The target is a DUF1828 domain-containing protein from Clostridium.

Target sequence: MEIKFNGQNCNIIFSKYENGNTEFKIYDENGKAILSPTVDIGYKMNKEYVTLKNRDMTDSLGKELQEAGVLLKKMDSVTLEHSGALSIYILTDKARENL

Starting minibinder sequence: MSEMLAELKRRGAKNIKARVVEIGGEPYVRVRFPDGSVVNMRVSEKRAKHLRKIEPAIAFLLRQNPEEAIKQFQQ

Computed backbone of the complex, before any changes:
Amino acid sequence: MEIKFNGQNCNIIFSKYENGNTEFKIYDENGKAILSPTVDIGYKMNKEYVTLKNRDMTDSLGKELQEAGVLLKKMDSVTLEHSGALSIYILTDKARENL
Amino acid sequence: MSEMLAELKRRGAKNIKARVVEIGGEPYVRVRFPDGSVVNMRVSEKRAKHLRKIEPAIAFLLRQNPEEAIKQFQQ
């Protein structure tokens, strides 16, 4: 799936964790891995959901991926209580075509 | 059918809160419904340790697929 990310042409590659949870990675136009934004929380979810590991405390990655047409919306709040920040999103219909 | 699954089906999973608690030294997943009522589901110590790491996600898992979530929480 081709997207514009941080003003650059990028490719998103979808795959699955061992339990079937959706994973994706972002590559630059040269095929170099830029980012692996998904995390597996260890429990199976429906394939339209992904869990993001926030890289900063502002959830800016999720917003950028919404603007890029990958994520549709943030699901009901997951309150952060430990060192890791987690956000669960539902994929857009376009992104789900790659599952 | 577990009591937790029956109550989630009967009352709906919308606006629930969930956390891991200990009752009498044993770990449970506790669900609180909007009316303040509570249902507790016993889990193993291994499962409780895992669920505490993702505690904010427990309610979401129960909402999106309660049957699958309960099955996994009790494995």

All structures and binding effects described here are computed, not measured.

## Step 1: A57L

A57L gives a better predicted binder and becomes the baseline. Alanine, on binder helix 2, only grazes target I41, V78 and I88, whereas leucine rests against I41 and V78. Neighbouring binder P56 also gains target L80. The larger side chain probably fills spare room in this hydrophobic patch.

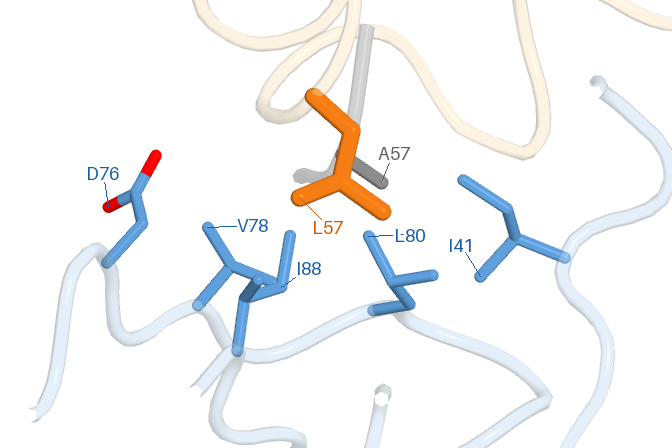
A57L with target I41, D76, V78, L80 and I88; the old side chain is gray, the new one orange and target residues blue. Throughout, dashed lines are the polar contacts of just the one model drawn; a bond that most other predictions lack is treated as absent in the text.

## Step 2: H50I

H50I is expected to reduce affinity sharply and is dropped. Isoleucine at this helix 2 position touches target Y43 more fully than histidine does, but binder R47 loses its packing and hydrogen bond with that tyrosine. Extra nonpolar contact apparently cannot make up for a lost polar partner.

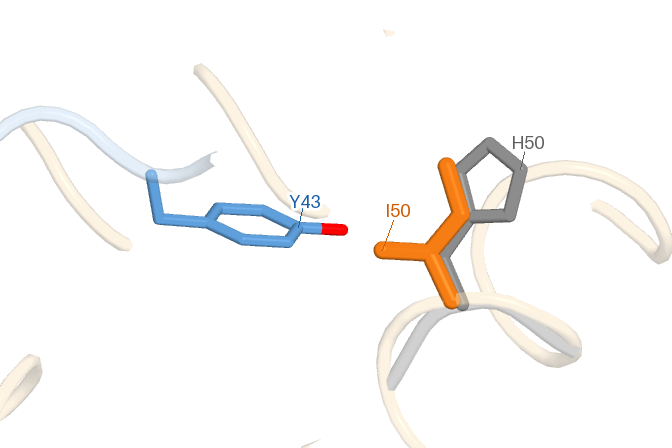
H50I beside target Y43.

## Step 3: Q72M

The Q72M variant is a poorer predicted binder, so the baseline stands. On binder helix 3, glutamine lies against target Y43 and K44 and hydrogen-bonds to the K44 backbone. Methionine lacks the amide and keeps only the Y43 contact, which likely explains the decline.

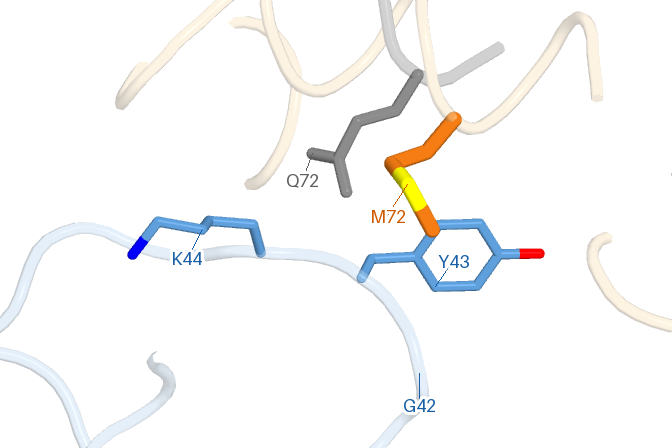
Q72M with target G42, Y43 and K44.

## Step 4: Q72Y

Q72Y yields a far poorer predicted binder and is discarded. The variant cannot be placed reliably on the target, so its contacts are unknown. A rigid ring may be unable to reproduce glutamine's hydrogen bond to the target K44 backbone.

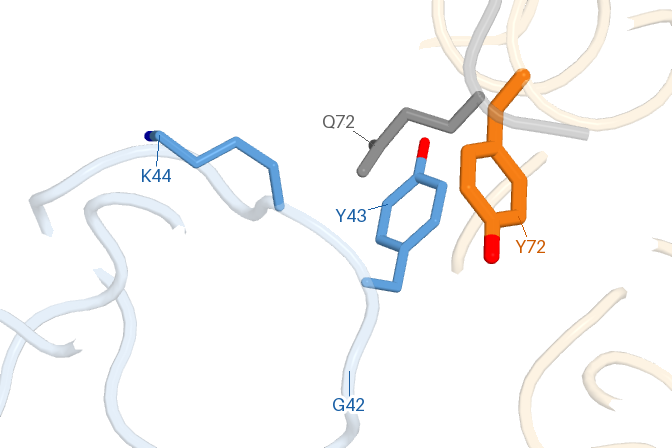
Q72Y with target G42, Y43 and K44.

## Step 5: F60V/L61M/E68K

Together, F60V/L61M/E68K are expected to reduce affinity greatly, and none is kept. In the baseline, binder F60 and L61 on helix 2 cover target I41, Y43, M45, Y49 and I88, while binder E68 on helix 3 brushes target K44. The variant has no dependable modelled arrangement. Losing the aromatic ring or placing a positive charge near K44 could hurt, but the effects cannot be separated.

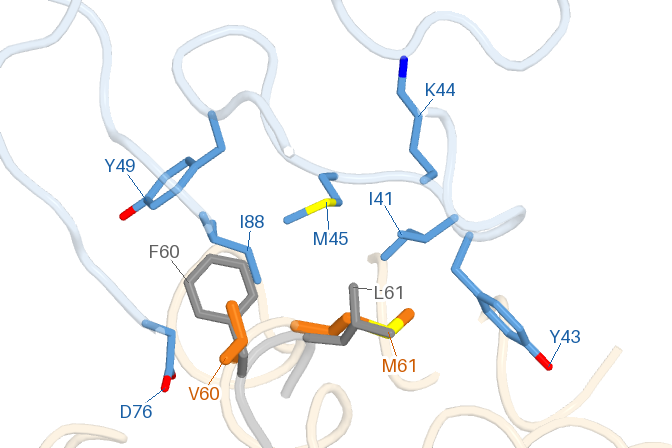
F60V/L61M with target I41, Y43, K44, M45, Y49, D76 and I88.

## Step 6: E68D

E68D leaves predicted affinity about the same, and the baseline is retained. Both acidic side chains make only marginal contact with target K44. Packing around binder P56, L57 and F60 shifts just as in step 3, suggesting that this rearrangement alone costs little.

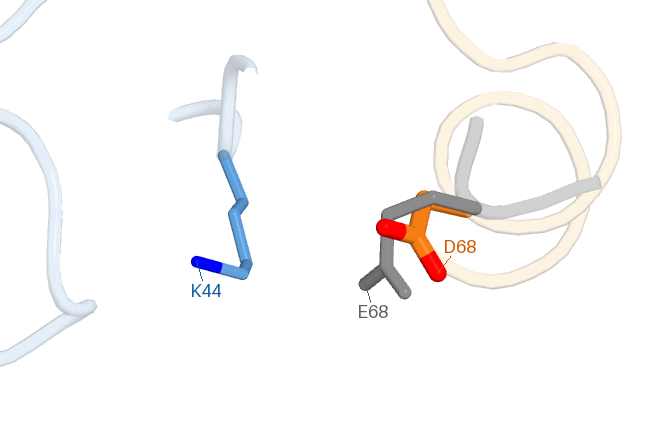
E68D beside target K44.

## Step 7: F60Q/L61D/F73Y

F60Q/L61D/F73Y makes a much poorer predicted binder and is set aside. Its position on the target is uncertain. Two nonpolar binder residues that cover target M45 and its surroundings become polar or charged, and burying such groups is probably costly. Binder F73, which meets target Y43 from helix 3, also gains a hydroxyl, so no single edit can be blamed.

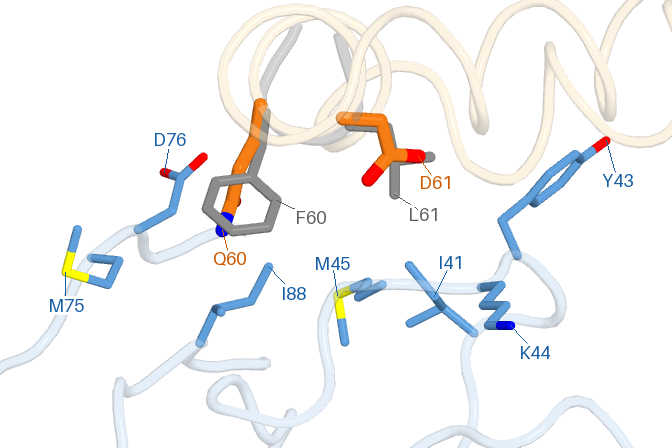
F60Q/L61D, with the variant laid onto the earlier design's pose, near target I41, Y43, K44, M45, M75, D76 and I88.

## Step 8: H50E

H50E is expected to enhance affinity and joins A57L in the baseline. Where histidine scarcely reaches target Y43, glutamate lies against it and forms a hydrogen bond, a natural role for a carboxylate beside a tyrosine hydroxyl. Binder R47 loses its own bond to Y43, as in step 2, but here it keeps its packing and the bond is replaced, which plausibly accounts for the difference.

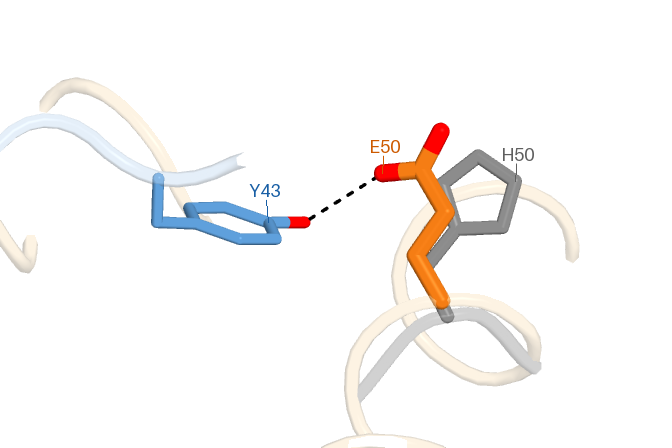
H50E beside target Y43.

## Step 9: P56I/R63P/F73K

With P56I/R63P/F73K, the design is a far poorer predicted binder and is not carried forward. In the baseline, binder P56 contacts target V78 and L80, binder R63 forms a salt bridge with target D76, and binder F73 meets target Y43. No trustworthy complex emerges for the variant. Proline at 63 could disrupt helix 2, and lysine at 73 removes an aromatic surface, though neither edit is tested alone.

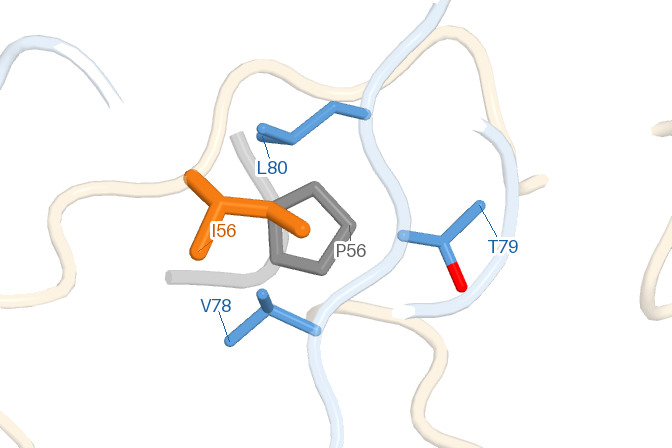
P56I with target V78, T79 and L80.

## Step 10: K53I/L61Y/Q64Y

A large reduction in affinity is expected from K53I/L61Y/Q64Y, so the baseline holds. All three edits lie on binder helix 2, where K53 skims target L80, L61 sits against target I41, Y43 and M45, and Q64 hydrogen-bonds with target N46. Two bulky tyrosines may crowd the interface, but the variant's placement is too uncertain to confirm this.

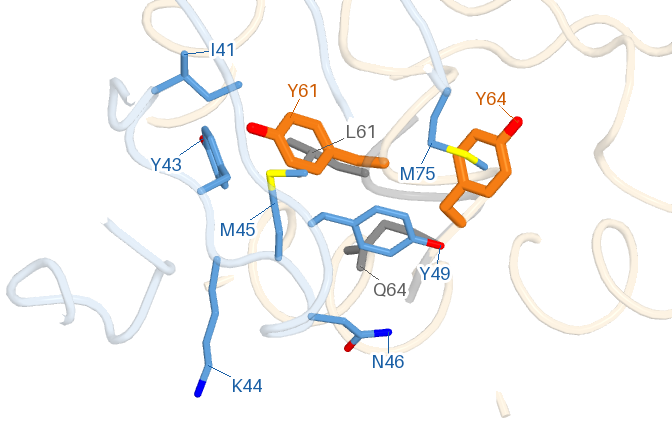
L61Y/Q64Y with target I41, Y43, K44, M45, N46, Y49 and M75.

## Step 11: E26K/P34S/K53E

E26K/P34S/K53E produces a better predicted binder, and all three edits enter the baseline. Binder positions 26, in strand 2, and 34, in a loop, have no persistent target contact before or after. Position 53 remains at the fringe of target L80. The contacts do not explain the gain, and no edit can be singled out.

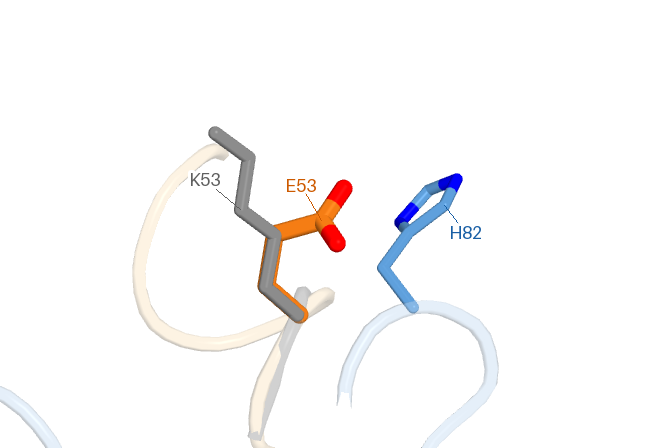
K53E near target H82.

## Step 12: E50F

E50F is expected to reduce affinity substantially, and glutamate stays. Phenylalanine contacts target I41 as well as Y43 but cannot keep the hydrogen bond to Y43. Taken with H50I, this suggests that a polar partner for the tyrosine matters more here than added hydrophobic surface.

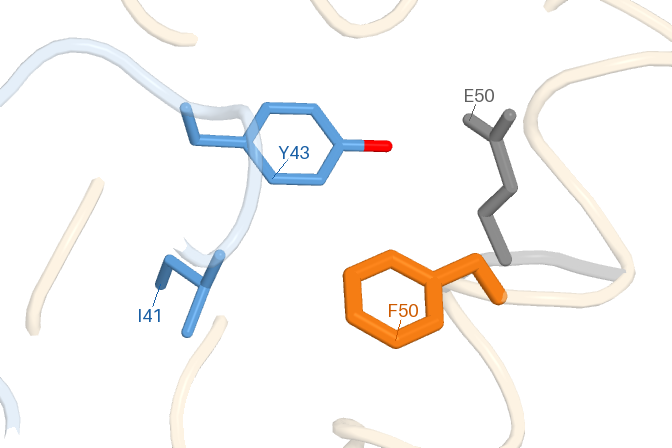
E50F, with the old binder laid onto the new pose, beside target I41 and Y43.

## Step 13: F73W

The F73W variant is a much poorer predicted binder and is dropped. Tryptophan still lies against target Y43, and binder E68 gains contact with target K44, but binder R47 loses its contact with Y43. The larger ring may disturb the side chains surrounding this tyrosine, although the contact changes are modest for so large an effect.

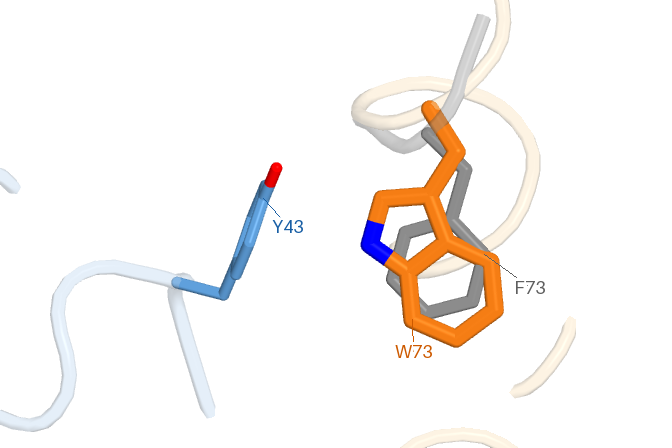
F73W beside target Y43.

## Step 14: E50L/P56I/L57M

E50L/P56I/L57M is expected to reduce affinity markedly and is not adopted. The new contacts cannot be assigned with confidence. Leucine cannot supply glutamate's hydrogen bond to target Y43, in line with the other nonpolar edits at binder position 50. The edits at 56 and 57 may also upset the fit around target V78.

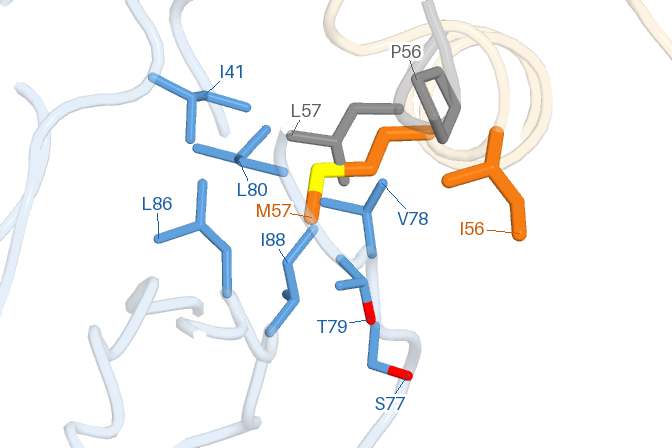
P56I/L57M with target I41, S77, V78, T79, L80, L86 and I88.

## Step 15: Q64Y

Q64Y alone gives a far poorer predicted binder, leaving the baseline unchanged. Glutamine contacts target M45 and Y49 and hydrogen-bonds to the N46 backbone. Tyrosine keeps Y49 and reaches target M75 but gives up M45 and that bond, while binder R47 loses target Y43. As at binder position 72, an amide that engages the target backbone seems hard to replace.

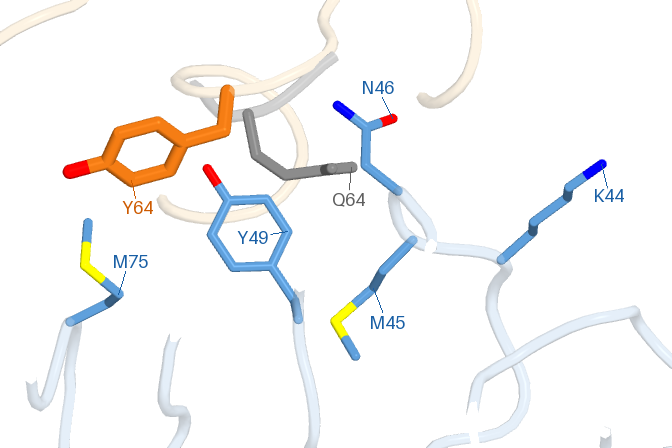
Q64Y with target K44, M45, N46, Y49 and M75.

## Step 16: R30Q/S34A/R47K

Predicted affinity is essentially unchanged by R30Q/S34A/R47K, and the edits are not kept. Binder positions 30, in strand 2, and 34 make no lasting target contact in either design. At 47, on helix 2, lysine touches target Y43 more lightly than arginine does. That packing therefore appears dispensable, unless the other edits compensate, and its loss is unlikely to explain steps 13 and 15 by itself.

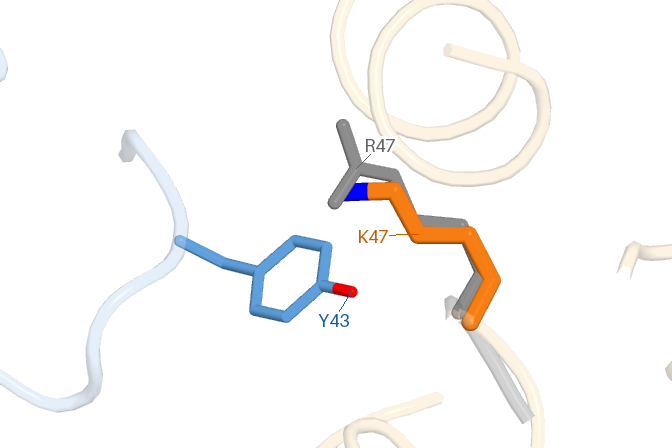
R47K beside target Y43.

## Step 17: L61I/R63M

L61I/R63M is expected to enhance affinity, and both edits pass into the baseline. Isoleucine retains target I41 and M45 but not Y43. Methionine gives up the salt bridge to target D76 and finds no stable contact. Elsewhere, binder F60 gains target M75, and binder loop residue N65 gains target N46. A closer fit nearby may outweigh the losses, but which edit is responsible is unresolved.

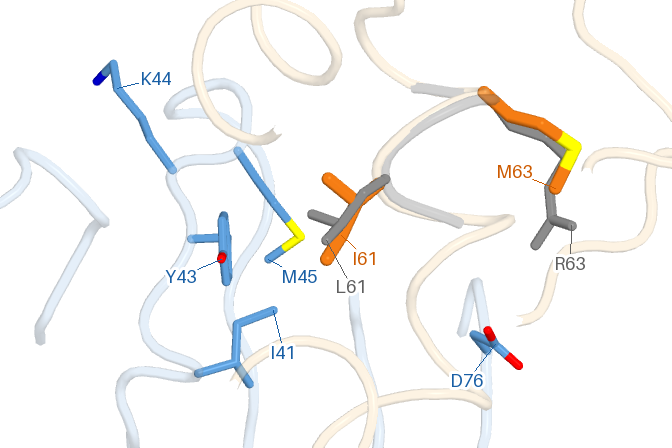
L61I/R63M with target I41, Y43, K44, M45 and D76.

## Step 18: R47K/E53G/L57I

R47K/E53G/L57I results in a much poorer predicted binder and is rejected. Lysine only grazes target Y43, and glycine loses light contact with target L80 and H82. Isoleucine at 57 keeps target V78 and I88 but trades I41 for the polar D76 and S77. Binder E50, P56 and I61 lose packing against target Y43, L80 and M45, respectively, although I61 gains Y43. A shifted helix 2, perhaps destabilized by glycine, is a possible cause, but the edits are not isolated.

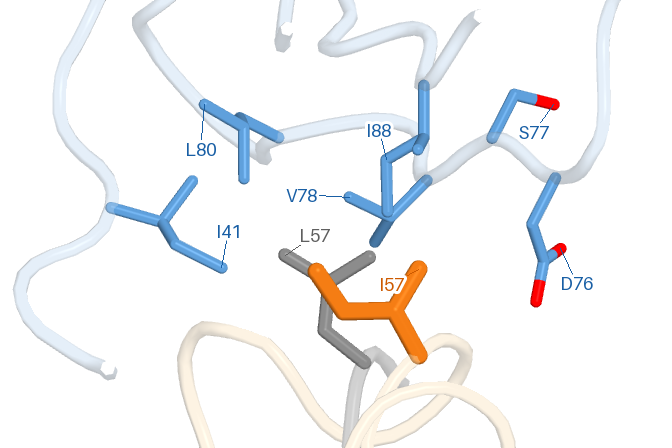
L57I with target I41, D76, S77, V78, L80 and I88.

## Final design

The best design overall is the baseline from step 17, which carries E26K/P34S/H50E/K53E/A57L/L61I/R63M. It is a far better predicted binder than the starting design, and its interface is modelled with confidence.

Final sequence: MSEMLAELKRRGAKNIKARVVEIGGKPYVRVRFSDGSVVNMRVSEKRAKELREIEPLIAFILMQNPEEAIKQFQQ

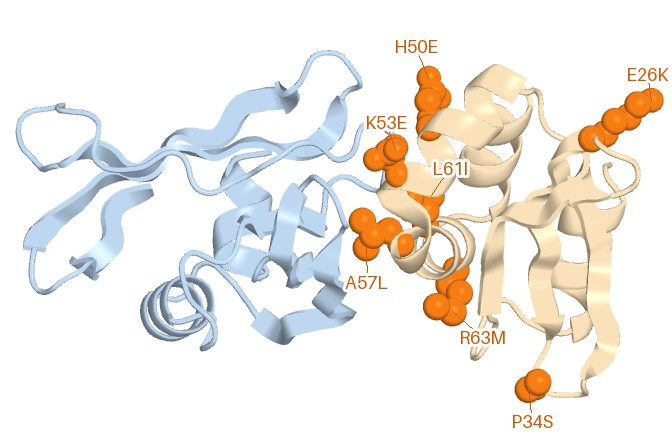
The whole final complex, with the target pale blue, the binder pale orange and side chains that differ from the start as orange spheres.

## What the predictions favor

The predictions favor a nonpolar face on binder helix 2. P56 and L57 cover target I41, V78, L80 and I88, with leucine preferred over alanine at 57. F60 and I61 extend this face across target M45, Y49 and M75. Support for positions 56, 60 and 61 comes only from contacts and combined edits. The salt bridge from binder position 63 to target D76 appears optional.

Along the target loop containing Y43, the predictions favor polar partners within close packing. Binder R47, L51, I54 and F73 surround target Y43, while binder E50 hydrogen-bonds to it. Glutamines at binder positions 64 and 72 bond to the backbones of target N46 and K44, respectively.

The edits to avoid, by these predictions, are nonpolar side chains at binder position 50, methionine or tyrosine at 72, tyrosine at 64 and tryptophan at 73. Combinations that shrink F60, make 60 and 61 polar, or add proline or glycine to helix 2 are also disfavored, although their individual effects remain uncertain.